User: The target is a single-stranded DNA-binding protein: MADFLKTDYSNNTGGNFEPVPTGNYEMIINNAQEQATKNGAESLQIDLLVRNDLDKVPGLAETNAKYHNRHVFVDNWKRKATNQYDLEGFQYILQAAGVPEGTPLKTVQDFMKLITGAAVKVYVKQEEDSYNGKTTLKNRVAPWNFETSDYPQIQHVYKDKRPAAGNSQTAKPTQSAPQSTKDPFANTGNSVDISDDDLPF

The starting binder is a nanobody: EVQLVESGGGLVQAGGSLRLFCAASGFAVRNNLMAWLRQAPGKRREWVALIFISGYLAYADSVKDRFTISRDNAKNTVSLQMNSLKPEDTAIYFCARILAPDKYLWGQGTQVTVSS

Predicted structure:
């Protein structure tokens, strides 16, 4: 082999698309919408945005300060057996969002509207995901990992074209292939379909 | 300094209307879950109207269709329009910033008295 170097770009990755490290992040619930995979599994997806107004907080130096403006997407899948969401999980998220006890919710759309824009503290895990011999990293968030924010005054500066209100919250539960209009989701790359074995019971 | 200052209370006859105002300083109402609560003599405080960050509105059953909460983000104010007032609406009305389900910041309150 006489060559000094043969080009191989397989290890060239963009750092901005890697999952965030495990830790507690101060987040905004930027958007919530219902969607389905091509195989018909339905999810309420929450877009969590790492706040950019807390860079000088010493306890957030390794989380918010380094990863501000990053998005973490959390899927709340309907259970396979019932085709219904786990409403106990929603209670954790509502509590973290500061929703007063006894607030009535008539629809899933009410849930999405009530939580949108709220500041929350979220414990985000980074885990390895192995599939067909290939290992990738991903973020996981359970509903009980949502907690009331320690910094409820939001001074986050949104990027251009951010919706001012939750008018994008009019999405229907039966929207198929909904991803074409949501620019904050387009940066994540792979939308891997979930298998029936990974759906909650 | 964070402050909430209520105004617009007073005496009104049953069936009448009042509009309450809440001036906020030290924080932006747009970025906070804001509420109107009331406390009648000898009773605990109860929320009557909520305005969420998204603009979603919620009302207690006792006031729905009669009361309307609104905010003016440019003036940094929250208002409560109260129509078809009843003697049981007599209370001190408080503007609140909700920080958590069990943590509220209150103004001083404004008295509303509805005579029969």
């Amino acid at each position: 082999m006489a060559d000094f170097l043969k080009t191989d770009y397989s290890n060239n990755t963009g750092g901005n698309f890697e999952p965030v490290p495990t830790g507690n992040y101060e987040m905004i619930i930027n958007n919530a919408q219902e969607q389905a995979t091509k195989n018909g599994a339905e999810s309420l997806q929450i877009d969590l945005l790492v706040r950019n107004d807390l860079d000088k907080v010493p306890g957030l130096a390794e989380t918010n300060a380094k990863y501000h403006n990053r998005h973490v997407f959390v899927d709340n899948w309907k259970r396979k057996a019932t085709n219904q969401y786990d409403l106990e999980g929603f209670q954790y998220i509502l509590q973290a969002a500061g929703v007063p006890e006894g607030t009535p919710l008539k629809t899933v759309q009410d849930f999405m509207k009530l939580i949108t824009g709220a500041a929350v503290k979220v414990y985000v895990k980074q885990e390895e995901d192995s599939y067909n011999g290939k290992t990738t990293l991903k973020n996981r968030v359970a509903p009980w990992n949502f907690e009331t924010s320690d910094y409820p005054q939001i001074q986050h500066v949104y990027k251009d074209k951010r919706p001012a209100a939750g008018n994008s919250q009019t999405a229907k539960p039966t929207q198929s292939a909904p991803q074409s209009t949501k620019d904050p989701f387009a940066n994540t790359g792979n939308s891997v379909d979930i298998s029936d074995d990974d759906l909650p019971f | 300094e964070v402050q909430l200052v209520e105004s617009g209370g007073g005496l009104v006859q049953a069936g009448g209307s009042l509009r309450l105002f809440c001036a906020a300083s030290g924080f932006a109402v747009r970025n906070n879950l804001m509420a109107w609560l009331r406390q009648a003599p000898g009773k605990r405080r109860e929320w009557v109207a909520l305005i969420f960050i998204s603009g979603y509105l919620a009302y207690a059953d006792s006031v729905k269709d009669r009361f309307t909460i609104s905010r003016d983000n440019a003036k940094n104010t929250v208002s409560l329009q109260m129509n078809s007032l009843k003697p049981e609406d007599t209370a001190i009305y408080f503007c609140a910033r909700i920080l958590a389900p069990d943590k509220y910041l209150w103004g001083q309150g404004t008295q509303v008295t509805v005579s029969s």

Where do they meet?

Reply: Numbering each chain sequentially, the site covers the target's G98–P104 loop, helical residues including Q95, A97, D110, K113 and L114, strand residues G117 and A118, and the P152–I154 loop. All structures and effects here come from computation, with none measured by experiment. Each step is compared with the reference, the best design so far.

User: What does P101→I/Y104→F do to the nanobody?

Reply: Predicted binding is much weaker. In CDR3, P101 rests against target Q95 and G98, while Y104 only grazes target P100. The variant has no reliable pose, so its contacts are unknown and neither substitution can be singled out.

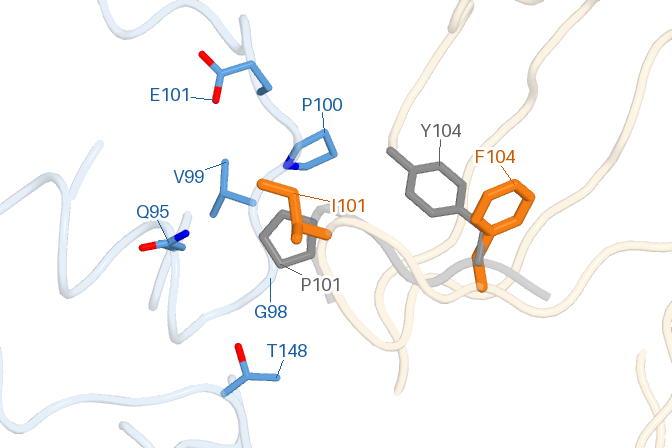
P101→I/Y104→F overlaid on the reference pose near target Q95, G98 and P100, with old side chains gray, new ones orange and target residues blue. Here and below, any dashes link polar atoms that lie close in one sampled model; the text goes by what most predictions agree on, which may be fewer bonds.

User: And N31→V/I98→Q?

Reply: It scores far below the reference, with no dependable pose. N31 in CDR1 hydrogen-bonds to the backbone of target I154, which a valine side chain cannot do. I98 in CDR3 lies against target P100, whose nonpolar ring may suit glutamine less well.

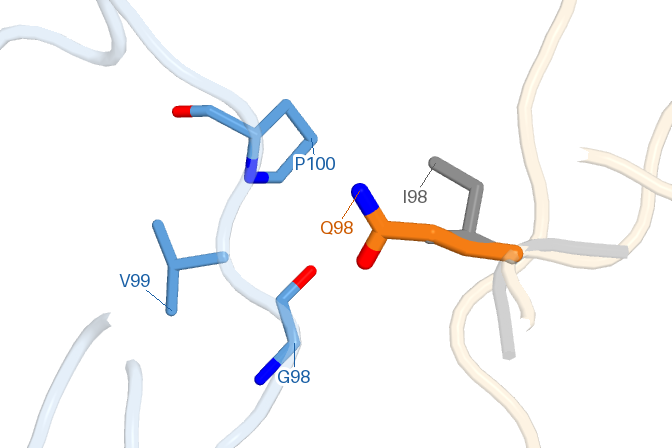
I98→Q overlaid on the reference pose beside target G98, V99 and P100.

User: What about L50→I/S54→Y in CDR2?

Reply: The pair is predicted to be very damaging, and the pose becomes uncertain. L50 contacts target P100, and S54 hydrogen-bonds to the backbone of target K113. Isoleucine branches closer to the main chain and tyrosine is much bulkier than serine, so either could spoil the fit.

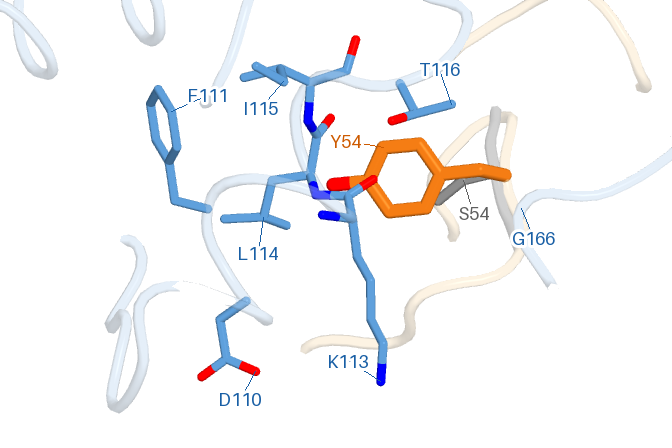
S54→Y overlaid on the reference pose near target K113 and T116.

User: How does G26→R/Y56→K fare?

Reply: It is far inferior by the score and has no settled pose. The backbone of G26 in CDR1 hydrogen-bonds to target Q153. Y56 in CDR2 hydrogen-bonds to target D110 and lies across D110, K113 and L114. Lysine might pair with D110, but it lacks the ring and brings positive charge near K113.

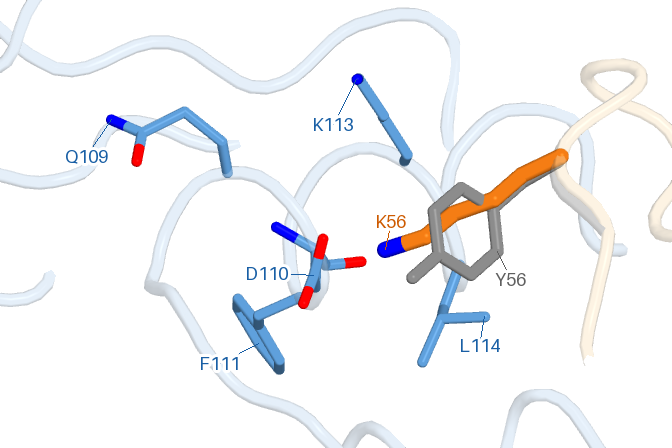
Y56→K overlaid on the reference pose by target D110, K113 and L114.

User: And F27→Y/I53→S?

Reply: Predicted binding is much weaker, without a trustworthy pose. F27 in CDR1 only brushes target Q153, whereas I53 in CDR2 sits against target G117. Glycine leaves the strand's backbone exposed, and serine may be too small to cover it.

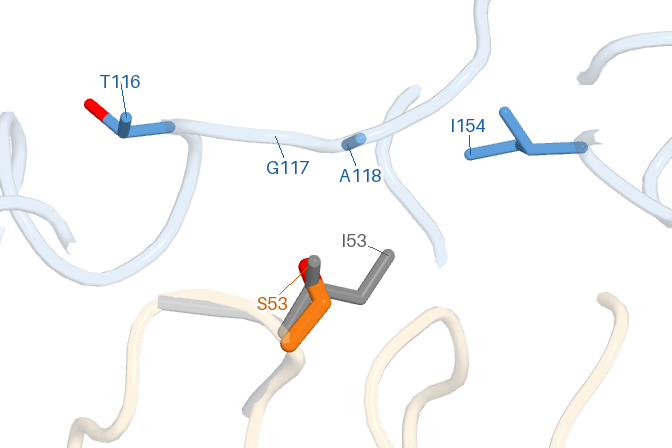
I53→S overlaid on the reference pose near target G117 and A118.

User: What does S54→L do alone?

Reply: It scores far below the reference and leaves the pose unresolved. Leucine adds bulk and lacks the hydroxyl for bonding to the backbone of target K113, which suggests this position needs a small polar side chain.

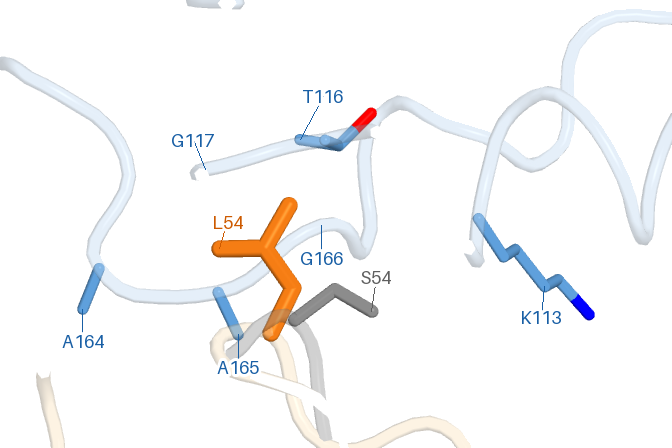
S54→L overlaid on the reference pose beside target K113, T116 and G117.

User: And I53→S alone?

Reply: It is inferior by the score, though less severely than with F27→Y. No reliable pose emerges, but reduced nonpolar contact with target G117 is a plausible cause.

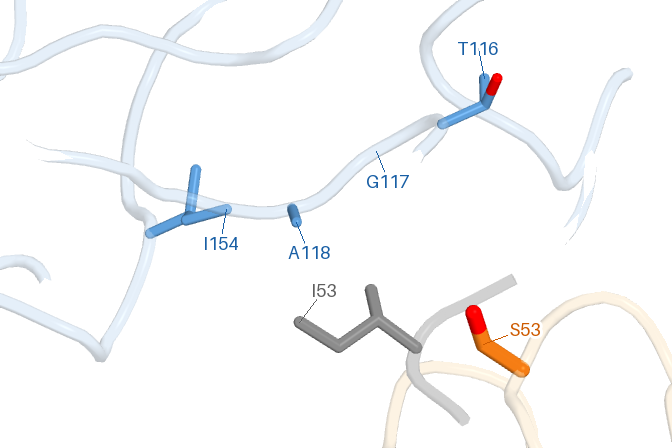
I53→S beside target T116, G117, A118 and I154.

User: How about I53→V/Y56→H?

Reply: This is predicted to be very damaging, with no clear pose. Valine offers target G117 one carbon fewer, and histidine offers target D110, K113 and L114 a smaller, more polar ring. Their effects cannot be separated here.

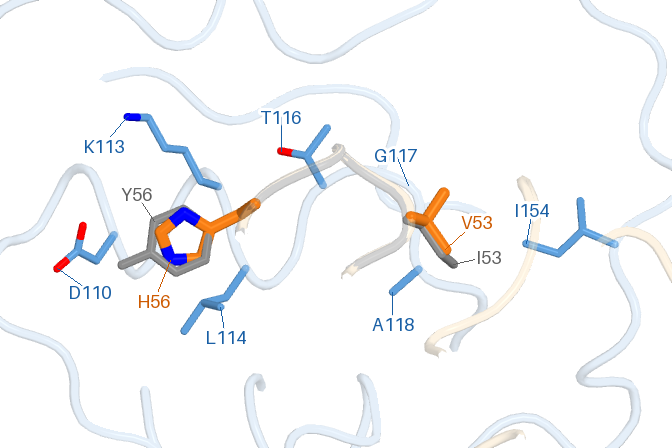
I53→V/Y56→H overlaid on the reference pose near target G117, D110, K113 and L114.

User: And L50→T/Y56→H?

Reply: The variant falls far below the reference in score and cannot be placed with confidence. Besides the changed ring at binder position 56, a shorter, partly polar threonine replaces the leucine against target P100.

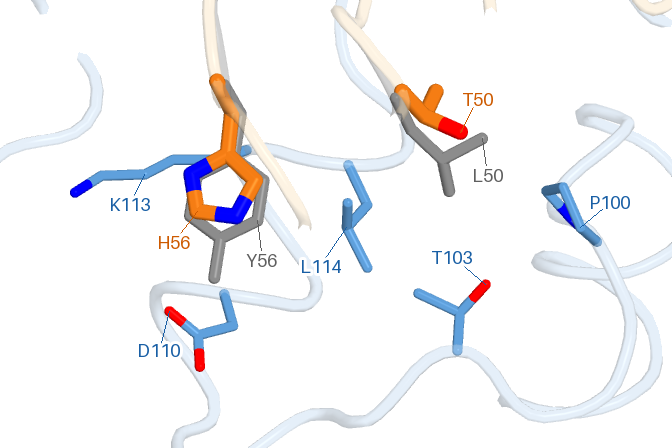
L50→T/Y56→H overlaid on the reference pose near target P100, D110, K113 and L114.

User: What does Y56→H do by itself?

Reply: Predicted binding is much weaker, and the pose is again uncertain. Histidine probably covers target L114 and the hydrocarbon part of K113 poorly. Since it is so costly alone, the previous two steps say little about I53→V or L50→T.

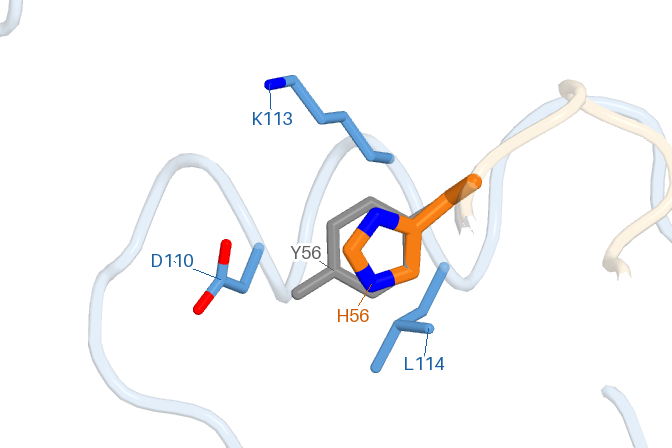
Y56→H overlaid on the reference pose by target D110, K113 and L114.

User: What about F27→S/P101→S?

Reply: Predicted binding is stronger, and this becomes the reference. S27 grazes target Q153 as phenylalanine does, and S101 keeps proline's contacts with target Q95 and G98. These contacts do not explain the gain or show which serine supplies it.

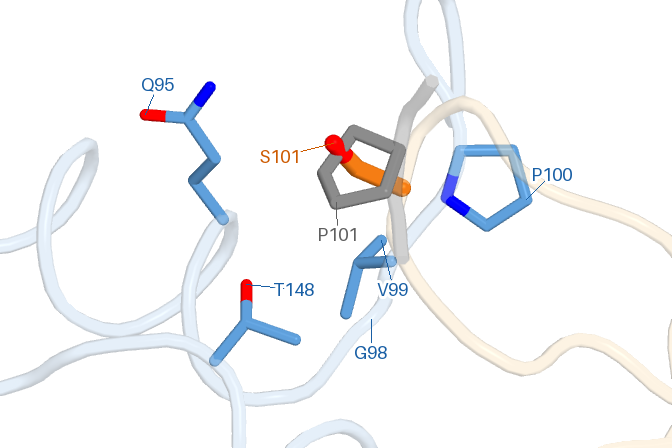
P101→S beside target Q95 and G98.

User: From there, how does S54→F/I98→Y do?

Reply: It scores below the reference, and the pose shifts. F54 lies against target T116 and G117, giving up S54's hydrogen bonds to the backbones of target K113 and G166. Y98 reaches target G98 as well as P100. Binder L33, W47 and F52 gain contacts on that loop, but G26 loses its bond to target Q153 and I53 leaves target G117. The added packing apparently fails to repay these losses.

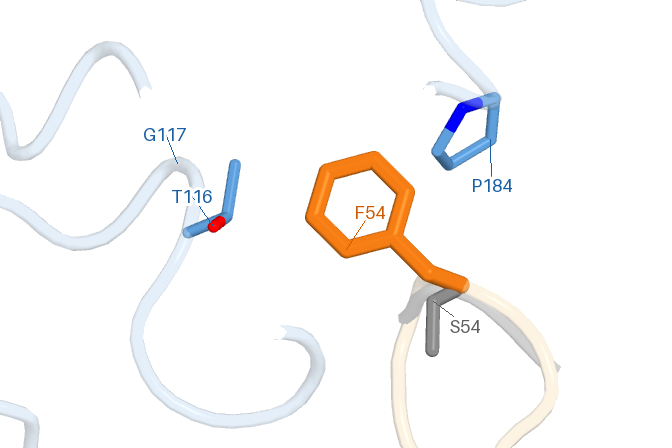
S54→F near target T116 and G117, with the old binder overlaid on the new pose.

User: And N31→S/Y56→H?

Reply: It is far inferior by the score, with no convincing pose. In this reference N31 only skims target I154 and R162, while Y56 lies on target D110, K113 and L114 without a hydrogen bond. Given step 10, histidine is the likelier cause.

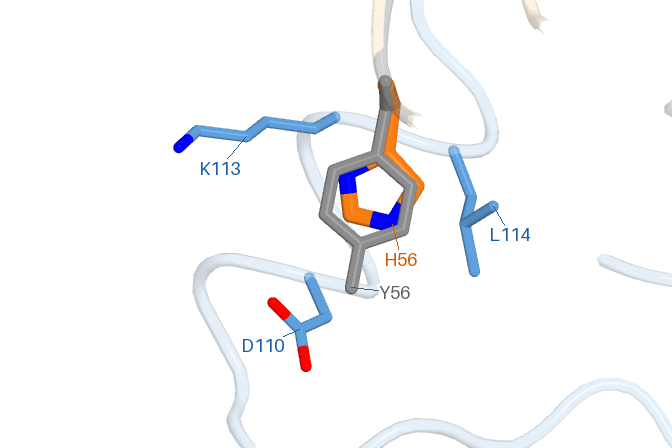
Y56→H overlaid on the reference pose against target D110, K113 and L114.

User: What does L33→Q/A100→S do?

Reply: It is predicted to be highly advantageous and becomes the reference. L33 in CDR1 makes only glancing contact with target G98, V99 and P100, whereas Q33 hydrogen-bonds to the backbone of target A97. Binder S100 in CDR3, like the alanine, just brushes target G98 and T148. Binder W47, L50 and F52 also gain contacts with target G102, T103 and P100, respectively. The new bond may seat the nanobody more snugly on the loop, although neither substitution appears alone.

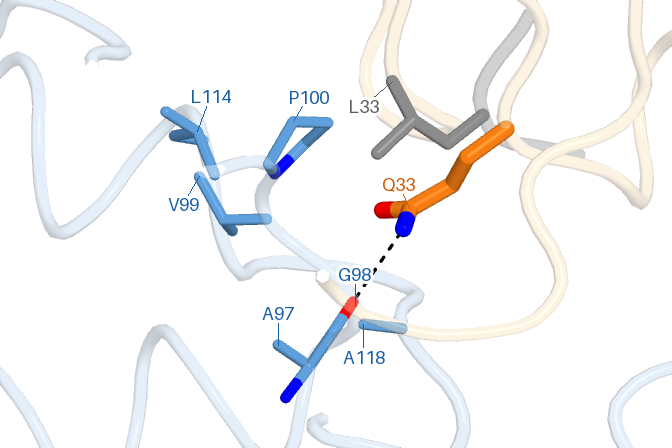
L33→Q beside target A97, G98, V99 and P100.

User: How about F52→V/Y59→V?

Reply: Predicted binding is much weaker. F52 in CDR2 spans target V99, P100, T103 and L114, but valine reaches only L114. V59 loses tyrosine's faint touch on target P104, and binder W47 and L50 lose target G102 and T103. Binder N31 gains a hydrogen bond to target R162, but binder R30 also presses against that like charge. Losing the F52 ring seems the main cost, though it is not isolated.

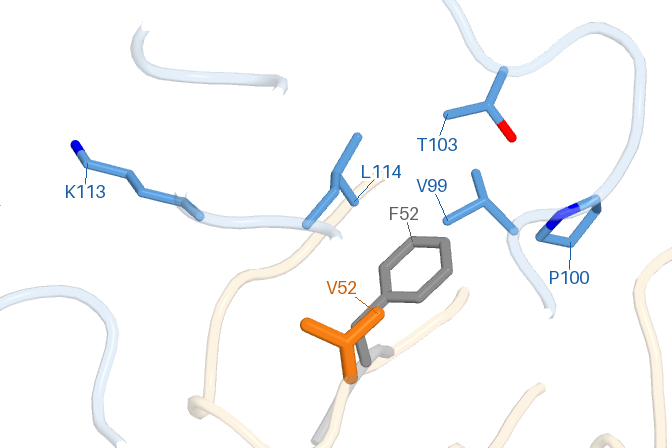
F52→V among target V99, P100, T103 and L114.

User: And Y56→F?

Reply: It is superior by the score and becomes the reference. Phenylalanine keeps the contacts with target D110, K113 and L114, and the tyrosine it replaces makes no hydrogen bond to the target at this stage. Unchanged contacts leave the gain unexplained, but alongside histidine and lysine, the result suggests that the six-membered ring is what matters.

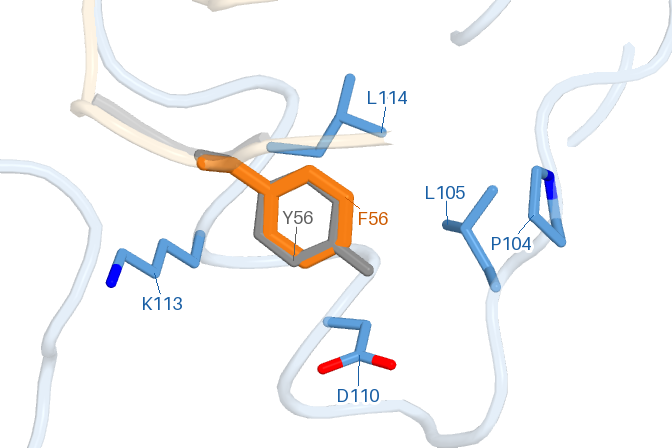
Y56→F beside target D110, K113 and L114.

User: Which design is best overall?

Reply: The one carrying F27→S/L33→Q/Y56→F/A100→S/P101→S, which scores far above the start and has a confidently predicted interface: EVQLVESGGGLVQAGGSLRLFCAASGSAVRNNQMAWLRQAPGKRREWVALIFISGFLAYADSVKDRFTISRDNAKNTVSLQMNSLKPEDTAIYFCARILSSDKYLWGQGTQVTVSS

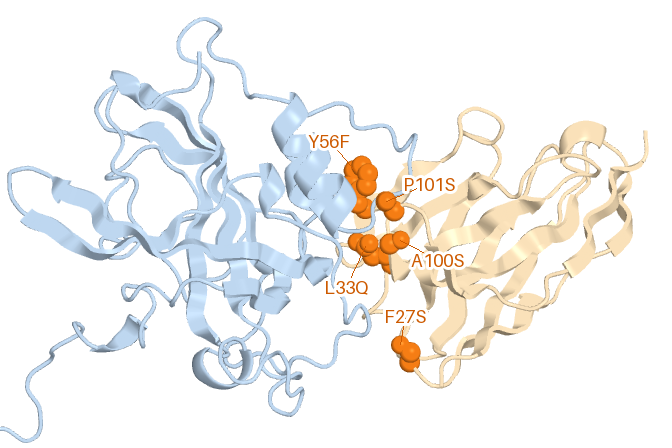
The final complex, with the target pale blue, the binder pale orange and side chains that differ from the start as orange spheres.

User: What does this target want from a binder?

Reply: The predictions favor nonpolar cover for the target's V99–T103 loop, supplied by binder W47, L50, F52, I98 and Y104. F52 bridges that loop to target L114, F56 lays a ring across target D110, K113 and L114, and I53 covers target G117.

Around this core, they favor polar side chains that reach the target's backbone: Q33 to target A97, and the small S54 to target K113. Binder S27 and R97 also hydrogen-bond to target Q153 in the final model. The serines at binder positions 27, 100 and 101 fit the best design, though their individual value is unknown.

The clearest things to avoid are bulk at binder position 54, serine at 53 and histidine at 56. Shrinking F52 also looks unfavorable, on evidence from a paired substitution.